Designing a minibinder for ribosomal protein L30

The target is 50S ribosomal protein L30 from Candidatus Tremblaya phenacola: MTTYKKILVQLVRSLISVSSKHRAYIRTLGLRKLWSFRIASNNKHTVDLIKKVPYLVKVLNIKHPEGNETK

The starting design is a helical minibinder of 91 residues: SEMEKEIEEELDRLIALLEGKDSPTVKKLLKRLKKAHKEFKEAEEKSDDMIQEIFDIAGDLMAIADKDGDEKAMKKLRALTDVLSVFVVHN

Backbone model:
Amino acid sequence: MTTYKKILVQLVRSLISVSSKHRAYIRTLGLRKLWSFRIASNNKHTVDLIKKVPYLVKVLNIKHPEGNETK
Amino acid sequence: SEMEKEIEEELDRLIALLEGKDSPTVKKLLKRLKKAHKEFKEAEEKSDDMIQEIFDIAGDLMAIADKDGDEKAMKKLRALTDVLSVFVVHN
């Protein structure tokens, strides 16, 4: 198990047709446009935000701590 | 180091692929990428701001590749960002 201080997150889906609630989560993560990246702190708040919009973002360089991941 | 060599190789491949594009926007982003990478190596220390700039450039290039339907460029950019992501975890 490896725990990192930072998470690298990328917006990988268009925000067109996404609810305003989910767009707000993306905005809070610091992601502004499709394909943009954000280095964020690896804390519960950031992880919880990612978990609310998992279909919109890709987390690079960190293993998901738990889950049934689809390849 | 092995990581630095891998990054240099992926950057060389990406630069070669994108330099064939006749796009002022891509050429400008390539210049910024080369400058940021050079400063990154010369400093021997990495800051979140410098690493973020490199990823900002990569994201802009991915947006261009997506718009152009350039799957080859997208594949190379994805490979590059996967390799570069290691610097995020070491800081």

The site spans the target's strands, where L8, W35, F37 and I39 offer a hydrophobic surface, and loops carrying Y4, K33, L60 and N61. The binder meets it with helices 3 and 4. All structures and binding outcomes here are computed predictions, with nothing measured experimentally. Each candidate applies script-chosen replacements to the binder's running best, initially the starting design.

How would D66W, T81W and D82R change predicted engagement with the target? Binder D66 in helix 3 hydrogen-bonds to target W35, while in helix 4, T81 touches target F37 and D82 forms a salt bridge with target K58.

Predicted engagement weakens, so the starting design stays. W81 reaches target L8, F37 and K58, but the hydrogen bond and salt bridge disappear. No single replacement can be blamed.

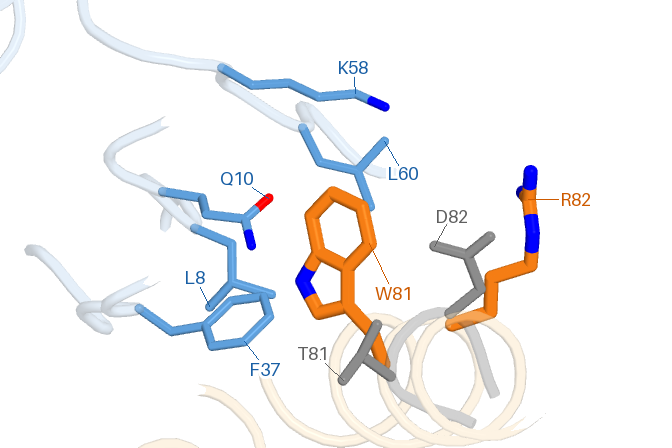
T81W and D82R near target L8, Q10, F37, K58 and L60, with old side chains gray, new ones orange and target residues blue. Throughout, dashed lines are the polar contacts of just the one model drawn; only those that persist from model to model count as bonds in the text.

If you tried E2P, D12E and S85A, what would you anticipate? The first two sit in helix 1, off the interface, while S85 in helix 4 rests against target L60 and N61.

An improvement is predicted, and this becomes the running best. A85 keeps both neighbors, and binder R78 gains a hydrogen bond to target Q10. Alanine may suit the helix and the nearby leucine better than serine, though its effect is not isolated.

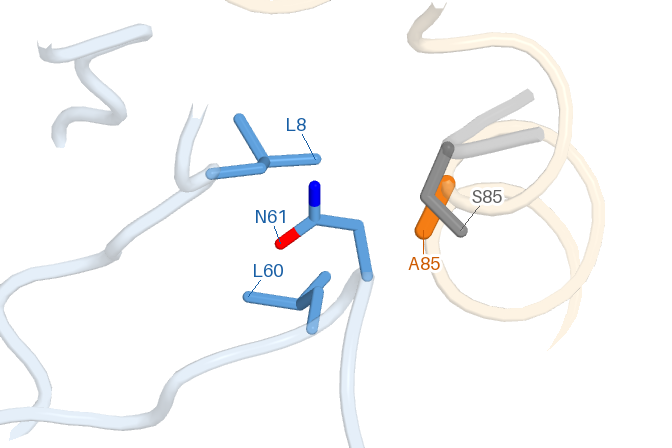
S85A beside target L8, L60 and N61.

What affinity change is expected from F55D, G59A and H90F? In helix 3, F55 lies against target L8 and F37, and G59 grazes target W35 and F37. H90 in helix 4 has no lasting partner.

A large decrease is expected. The binder shifts: D55 leaves target L8 and hydrogen-bonds to the F37 backbone, A59 meets target K33, W35 and S36, and F90 meets target Y4, H64 and P65. Placing a charge on the hydrophobic patch plausibly outweighs these additions.

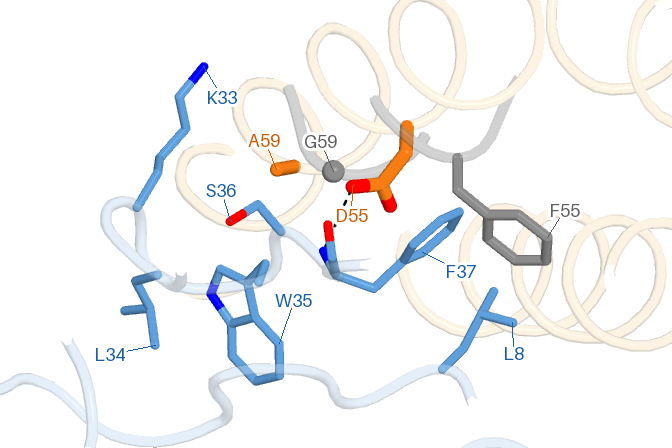
F55D and G59A with target L8, K33, W35, S36 and F37.

Would a candidate with Q52G, G59K and A85S be predicted to bind less well than the running best? Q52 in helix 3 hydrogen-bonds to the backbone of target F37 and I39, G59 lies near target W35, and A85 touches target L60 and N61.

Yes, far less well by prediction, and no reliable bound arrangement emerges. Glycine cannot make glutamine's side-chain bonds, and lysine may crowd position 59, but both explanations are conjecture.

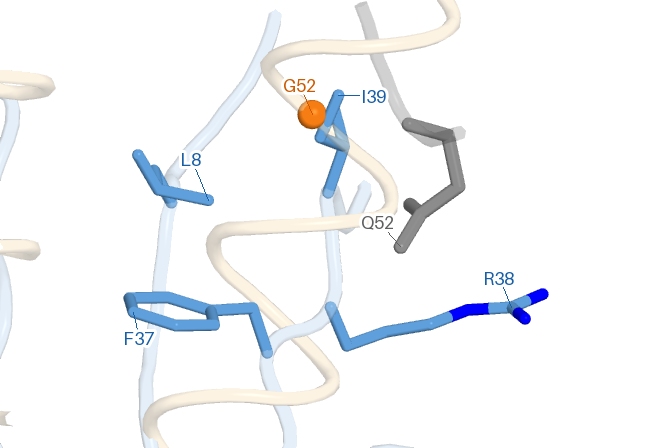
Q52G, with the candidate laid onto the earlier pose, near target L8, F37, R38 and I39.

If the budget covers only predicted improvements, does F55W qualify? This helix 3 phenylalanine contacts target L8 and F37.

It doesn't; predicted binding is flat, and F55 stays. Tryptophan keeps both contacts and adds target I39, while binder Q52 stops leaning on that residue. There seems to be room for a larger ring, but no net reward.

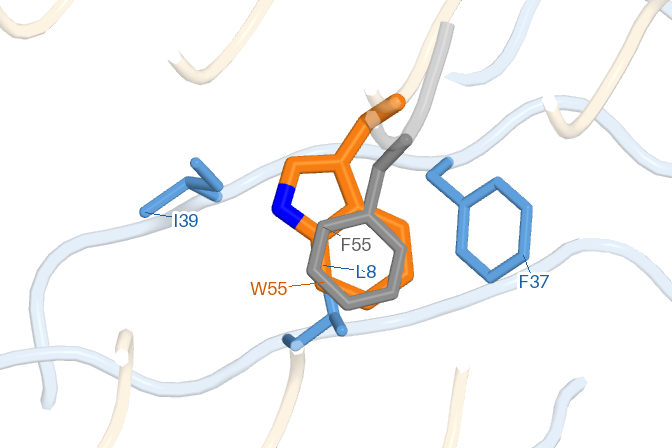
F55W against target L8, F37 and I39.

Say we engineer R78I, V89E and H90T into helix 4: gain, loss or no real change? R78 hydrogen-bonds to target Q10 and sits near the like-charged target K58. The other two lack steady contacts.

No real change is predicted, and the candidate is set aside. I78 loses touch with the target, E89 meets target N61, and T90 stays free. The salt bridge from binder D82 also goes, so these polar contacts may matter little.

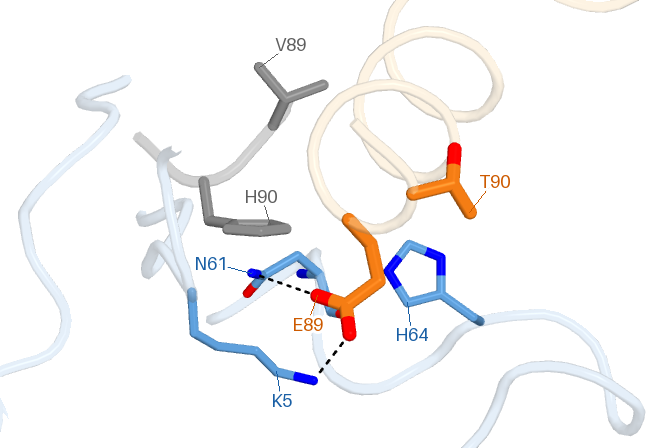
V89E and H90T, with the old binder laid onto the new pose, near target K5, N61 and H64.

How would Q52M, M62H and V89A alter computed engagement? Q52 bonds to the target backbone and touches target I39, M62 in helix 3 covers target W35 and F37, and V89 has no steady partner.

Modelled engagement is about the same, so none is kept. M52 loses the backbone bonds but still touches target I39. H62 trades target F37 for a hydrogen bond to Q10, and A89 meets target Y4 and N61. Gains may offset losses.

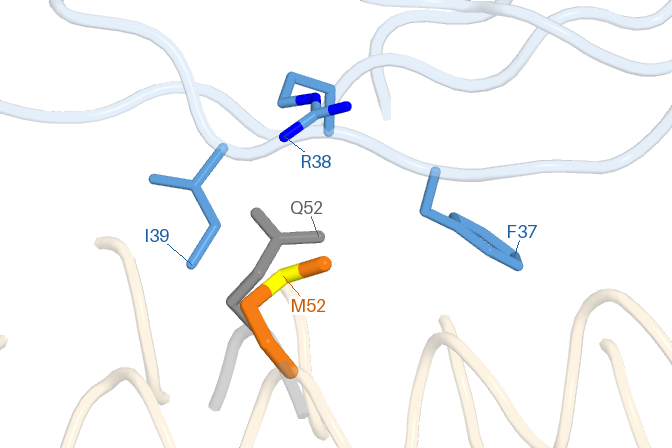
Q52M beside target F37, R38 and I39.

What would you anticipate from Q52D, D56E and M62Y, all in helix 3? Q52 holds the target backbone, D56 skims target F37, and M62 contacts target W35 and F37.

A steep decline is predicted, with no trustworthy placement of the binder. A short acid at 52 or a bulky ring at 62 could be responsible, but there are no dependable contacts to judge by.

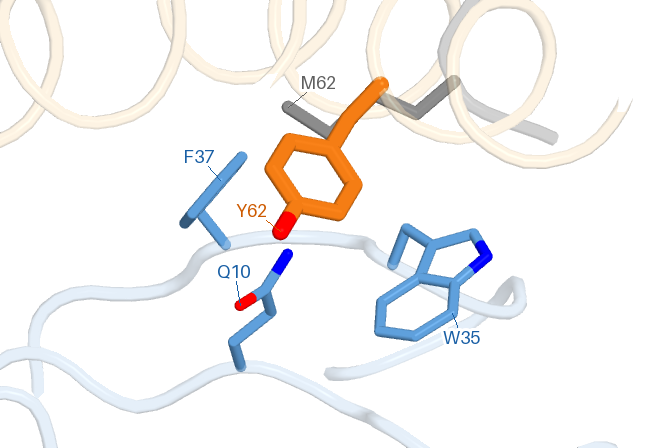
M62Y with target Q10, W35 and F37.

What is the expected affinity change for A63V? This helix 3 alanine only brushes target L34 and W35.

A decrease is expected. Valine makes fuller contact with target W35, while binder R78 loses its bond to target Q10. The branched side chain, also less favorable in helices, may nudge the interface out of position.

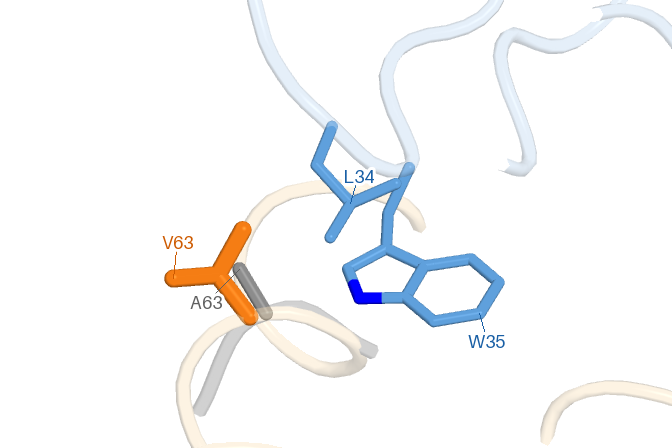
A63V next to target L34 and W35.

Would a candidate with Q52D alone be expected to bind less well than the running best? It replaces the glutamine that touches target I39 and bonds to the backbone there and at F37.

Yes, predicted binding is far weaker. Aspartate makes neither bond and hardly reaches target I39, which binder I51 also releases. Since the methionine candidate holds up without those bonds, short reach and negative charge probably add to the damage.

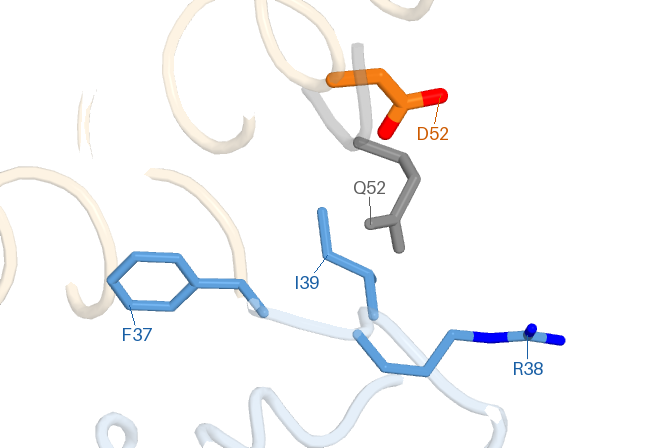
Q52D near target F37, R38 and I39.

On a budget reserved for predicted gains in binding, does D82Q qualify? The helix 4 aspartate pairs with target K58.

It qualifies; predicted binding goes up, making this the running best. Q82 has no steady contact, but binder Q52, F55 and V88 gain contacts with target R38, I39 and K6, respectively. The salt bridge may scarcely repay the cost of shedding water, and releasing it may let the binder settle better.

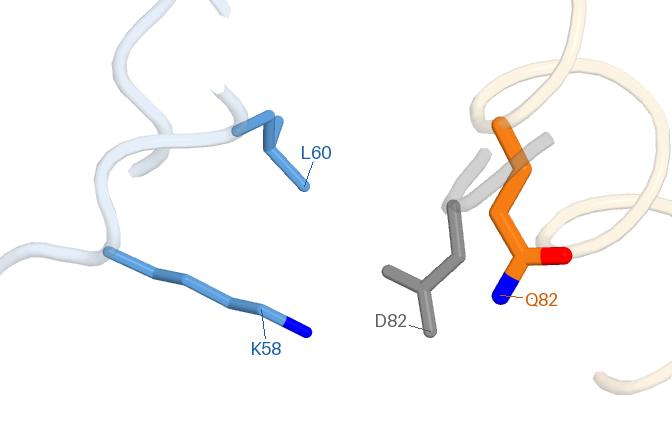
D82Q with target K58 and L60.

Say we introduce I51A, shortening a helix 3 side chain that rests on target I39. Gain, loss or no real change?

A large loss is predicted. Alanine scarcely reaches target I39, and binder F55 loses that contact too. Isoleucine's bulk probably supports the hydrophobic cluster here.

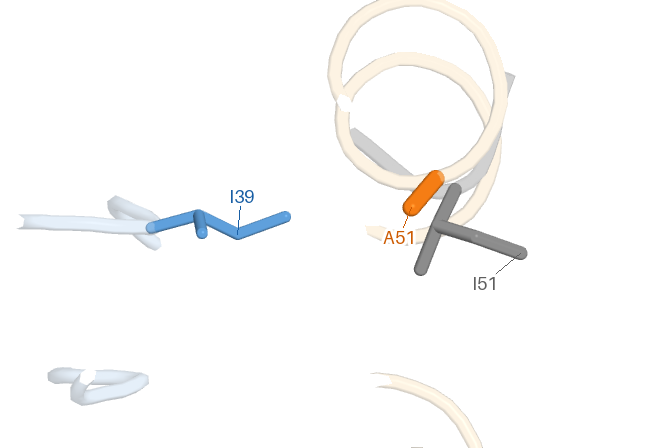
I51A beside target I39.

How would Q52Y, A63M and D66I change modelled engagement? In helix 3, Q52 bonds to the target backbone and touches target R38, A63 brushes target L34 and W35, and D66 hydrogen-bonds to W35.

Computed engagement weakens greatly, leaving the binder's position uncertain. The larger side chains may not fit, though their effects cannot be separated.

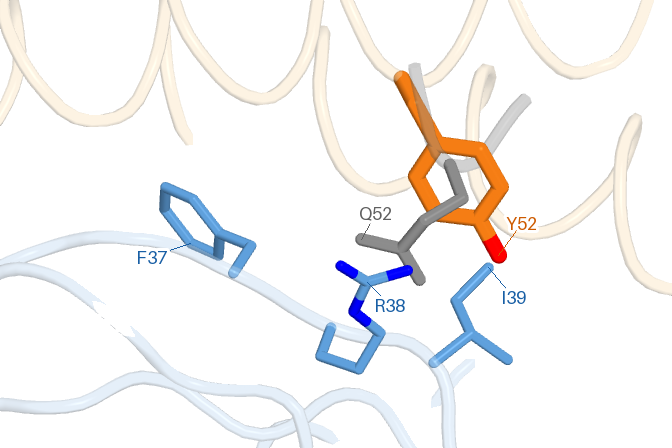
Q52Y with target F37, R38 and I39.

If you tried A58G, D66P and V89I, what would follow? A58 in helix 3 grazes target F37, D66 bonds to target W35, and V89 now touches target Y4.

A large decline is predicted. G58 remains marginal and I89 adds target N61, but P66 loses target W35. Glycine and proline both tend to destabilize helices, so helix 3 itself may suffer.

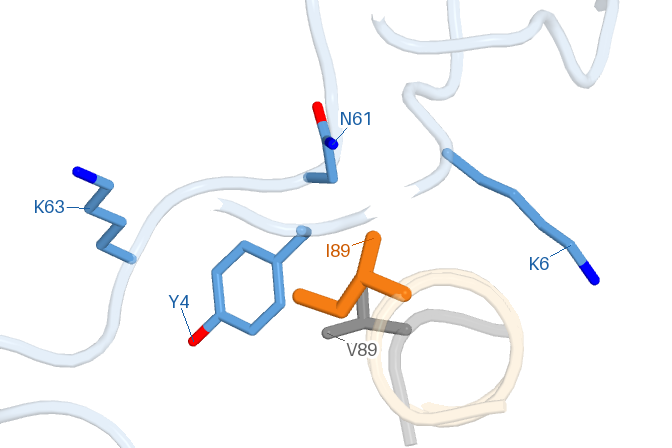
V89I among target Y4, K6, N61 and K63.

What affinity change is expected for A63G, which removes the helix 3 methyl group bordering target L34 and W35?

A decrease is expected. Glycine retains only a faint contact with target W35, and binder F55 parts from target I39. With valine also unfavorable, alanine seems to balance small size and helix stability.

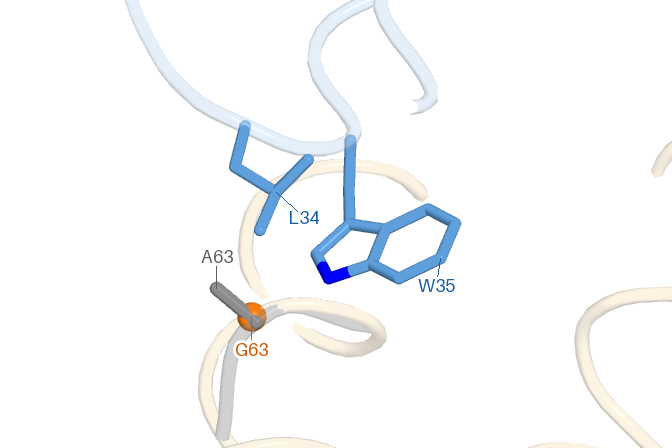
A63G beside target L34 and W35.

Would a candidate with A58V, G59R and D66G be predicted to bind less well than the running best? A58 and G59 lightly touch target F37, G59 also borders target W35, and D66 bonds to W35.

Yes, far less well in the prediction. V58 meets target F37, R59 presses against target W35, S36 and the like-charged K33, and G66 loses contact. Binder Q52 also loses its bond to target F37. Crowding, repulsion and a looser helix may all contribute.

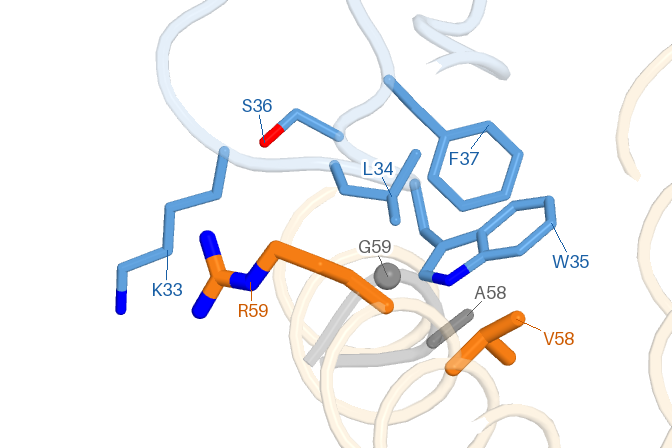
G59R and A58V with target K33, L34, W35, S36 and F37.

With funds only for predicted improvements, does the combination E39A, A79K and V83A qualify? E39 sits in helix 2 and the others in helix 4, none in steady contact with the target.

It does; predicted binding rises, and it becomes the running best. The new residues make no steady contacts either. Binder D48 gains packing against target K6 while other contacts lapse, so the interface does not explain the gain.

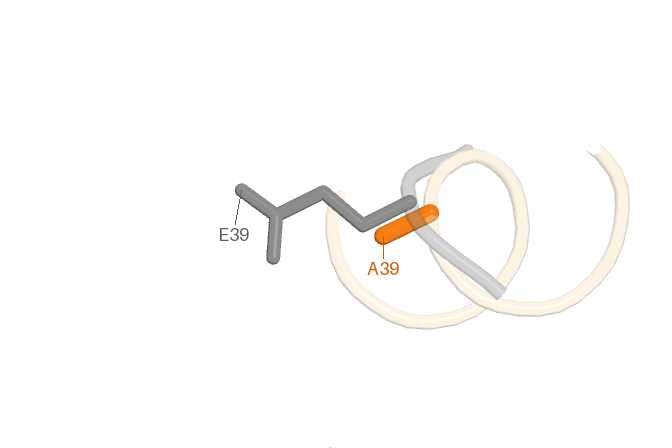
E39A, with no target residue close enough to be drawn.

Say we make V88L, enlarging a helix 4 residue that touches target I39. Gain, loss or no real change?

A loss is predicted, so valine stays. Leucine keeps target I39 and adds K6, but binder A85 loses target L8 and binder H90 loses target Y4. The longer side chain may prop the helix away.

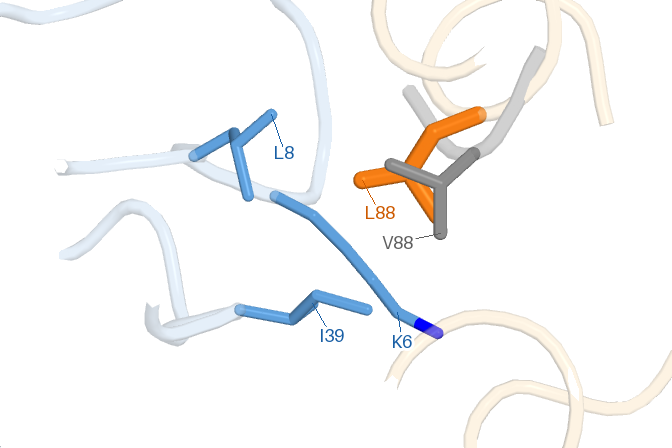
V88L near target K6, L8 and I39.

The best design overall carries E2P, D12E, E39A, A79K, D82Q, V83A and S85A. It has a confidently modelled interface and is predicted to bind far better than the start: SPMEKEIEEELERLIALLEGKDSPTVKKLLKRLKKAHKAFKEAEEKSDDMIQEIFDIAGDLMAIADKDGDEKAMKKLRKLTQALAVFVVHN

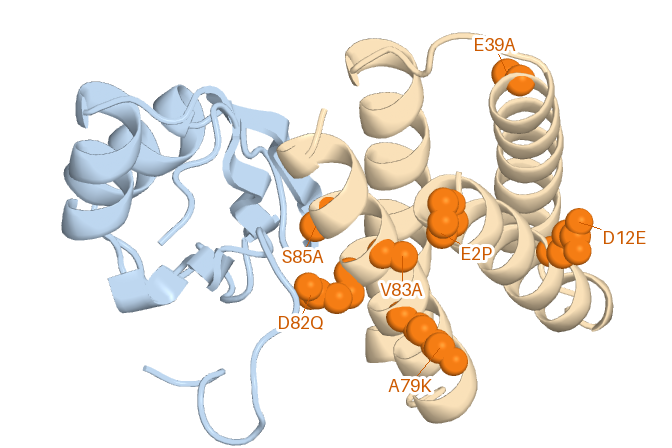
The final complex, with the target pale blue, the binder pale orange and side chains that differ from the start as orange spheres.

So what does this target want from a binder? The predictions favor hydrophobic cover for target L8, W35, F37 and I39. In helix 3, that means isoleucine's bulk at 51 and an aromatic ring at 55, accompanied by M62. Position 52 appears to need a long, uncharged, flexible side chain, and glutamine there also bonds to the target backbone. Binder D66 hydrogen-bonds to target W35, and every candidate replacing it fares worse, though always with other replacements. Binder D48 and D60 retain salt bridges to target K6 and K33, whose value is untested.

In helix 4, the predictions favor neutral glutamine over aspartate at 82 and valine over leucine at 88, while alanine at 85 arrives in a favorable combination. Where helix 3 passes close to target W35, they favor alanine at 63 and, less certainly, glycine at 59. They argue against a short acid at 52 or trimming 51 and, from combined replacements only, against charge at 55 or new helix breakers in helix 3. Extra contacts alone are a poor guide, since a larger side chain often gains one neighbor while the binder loses another.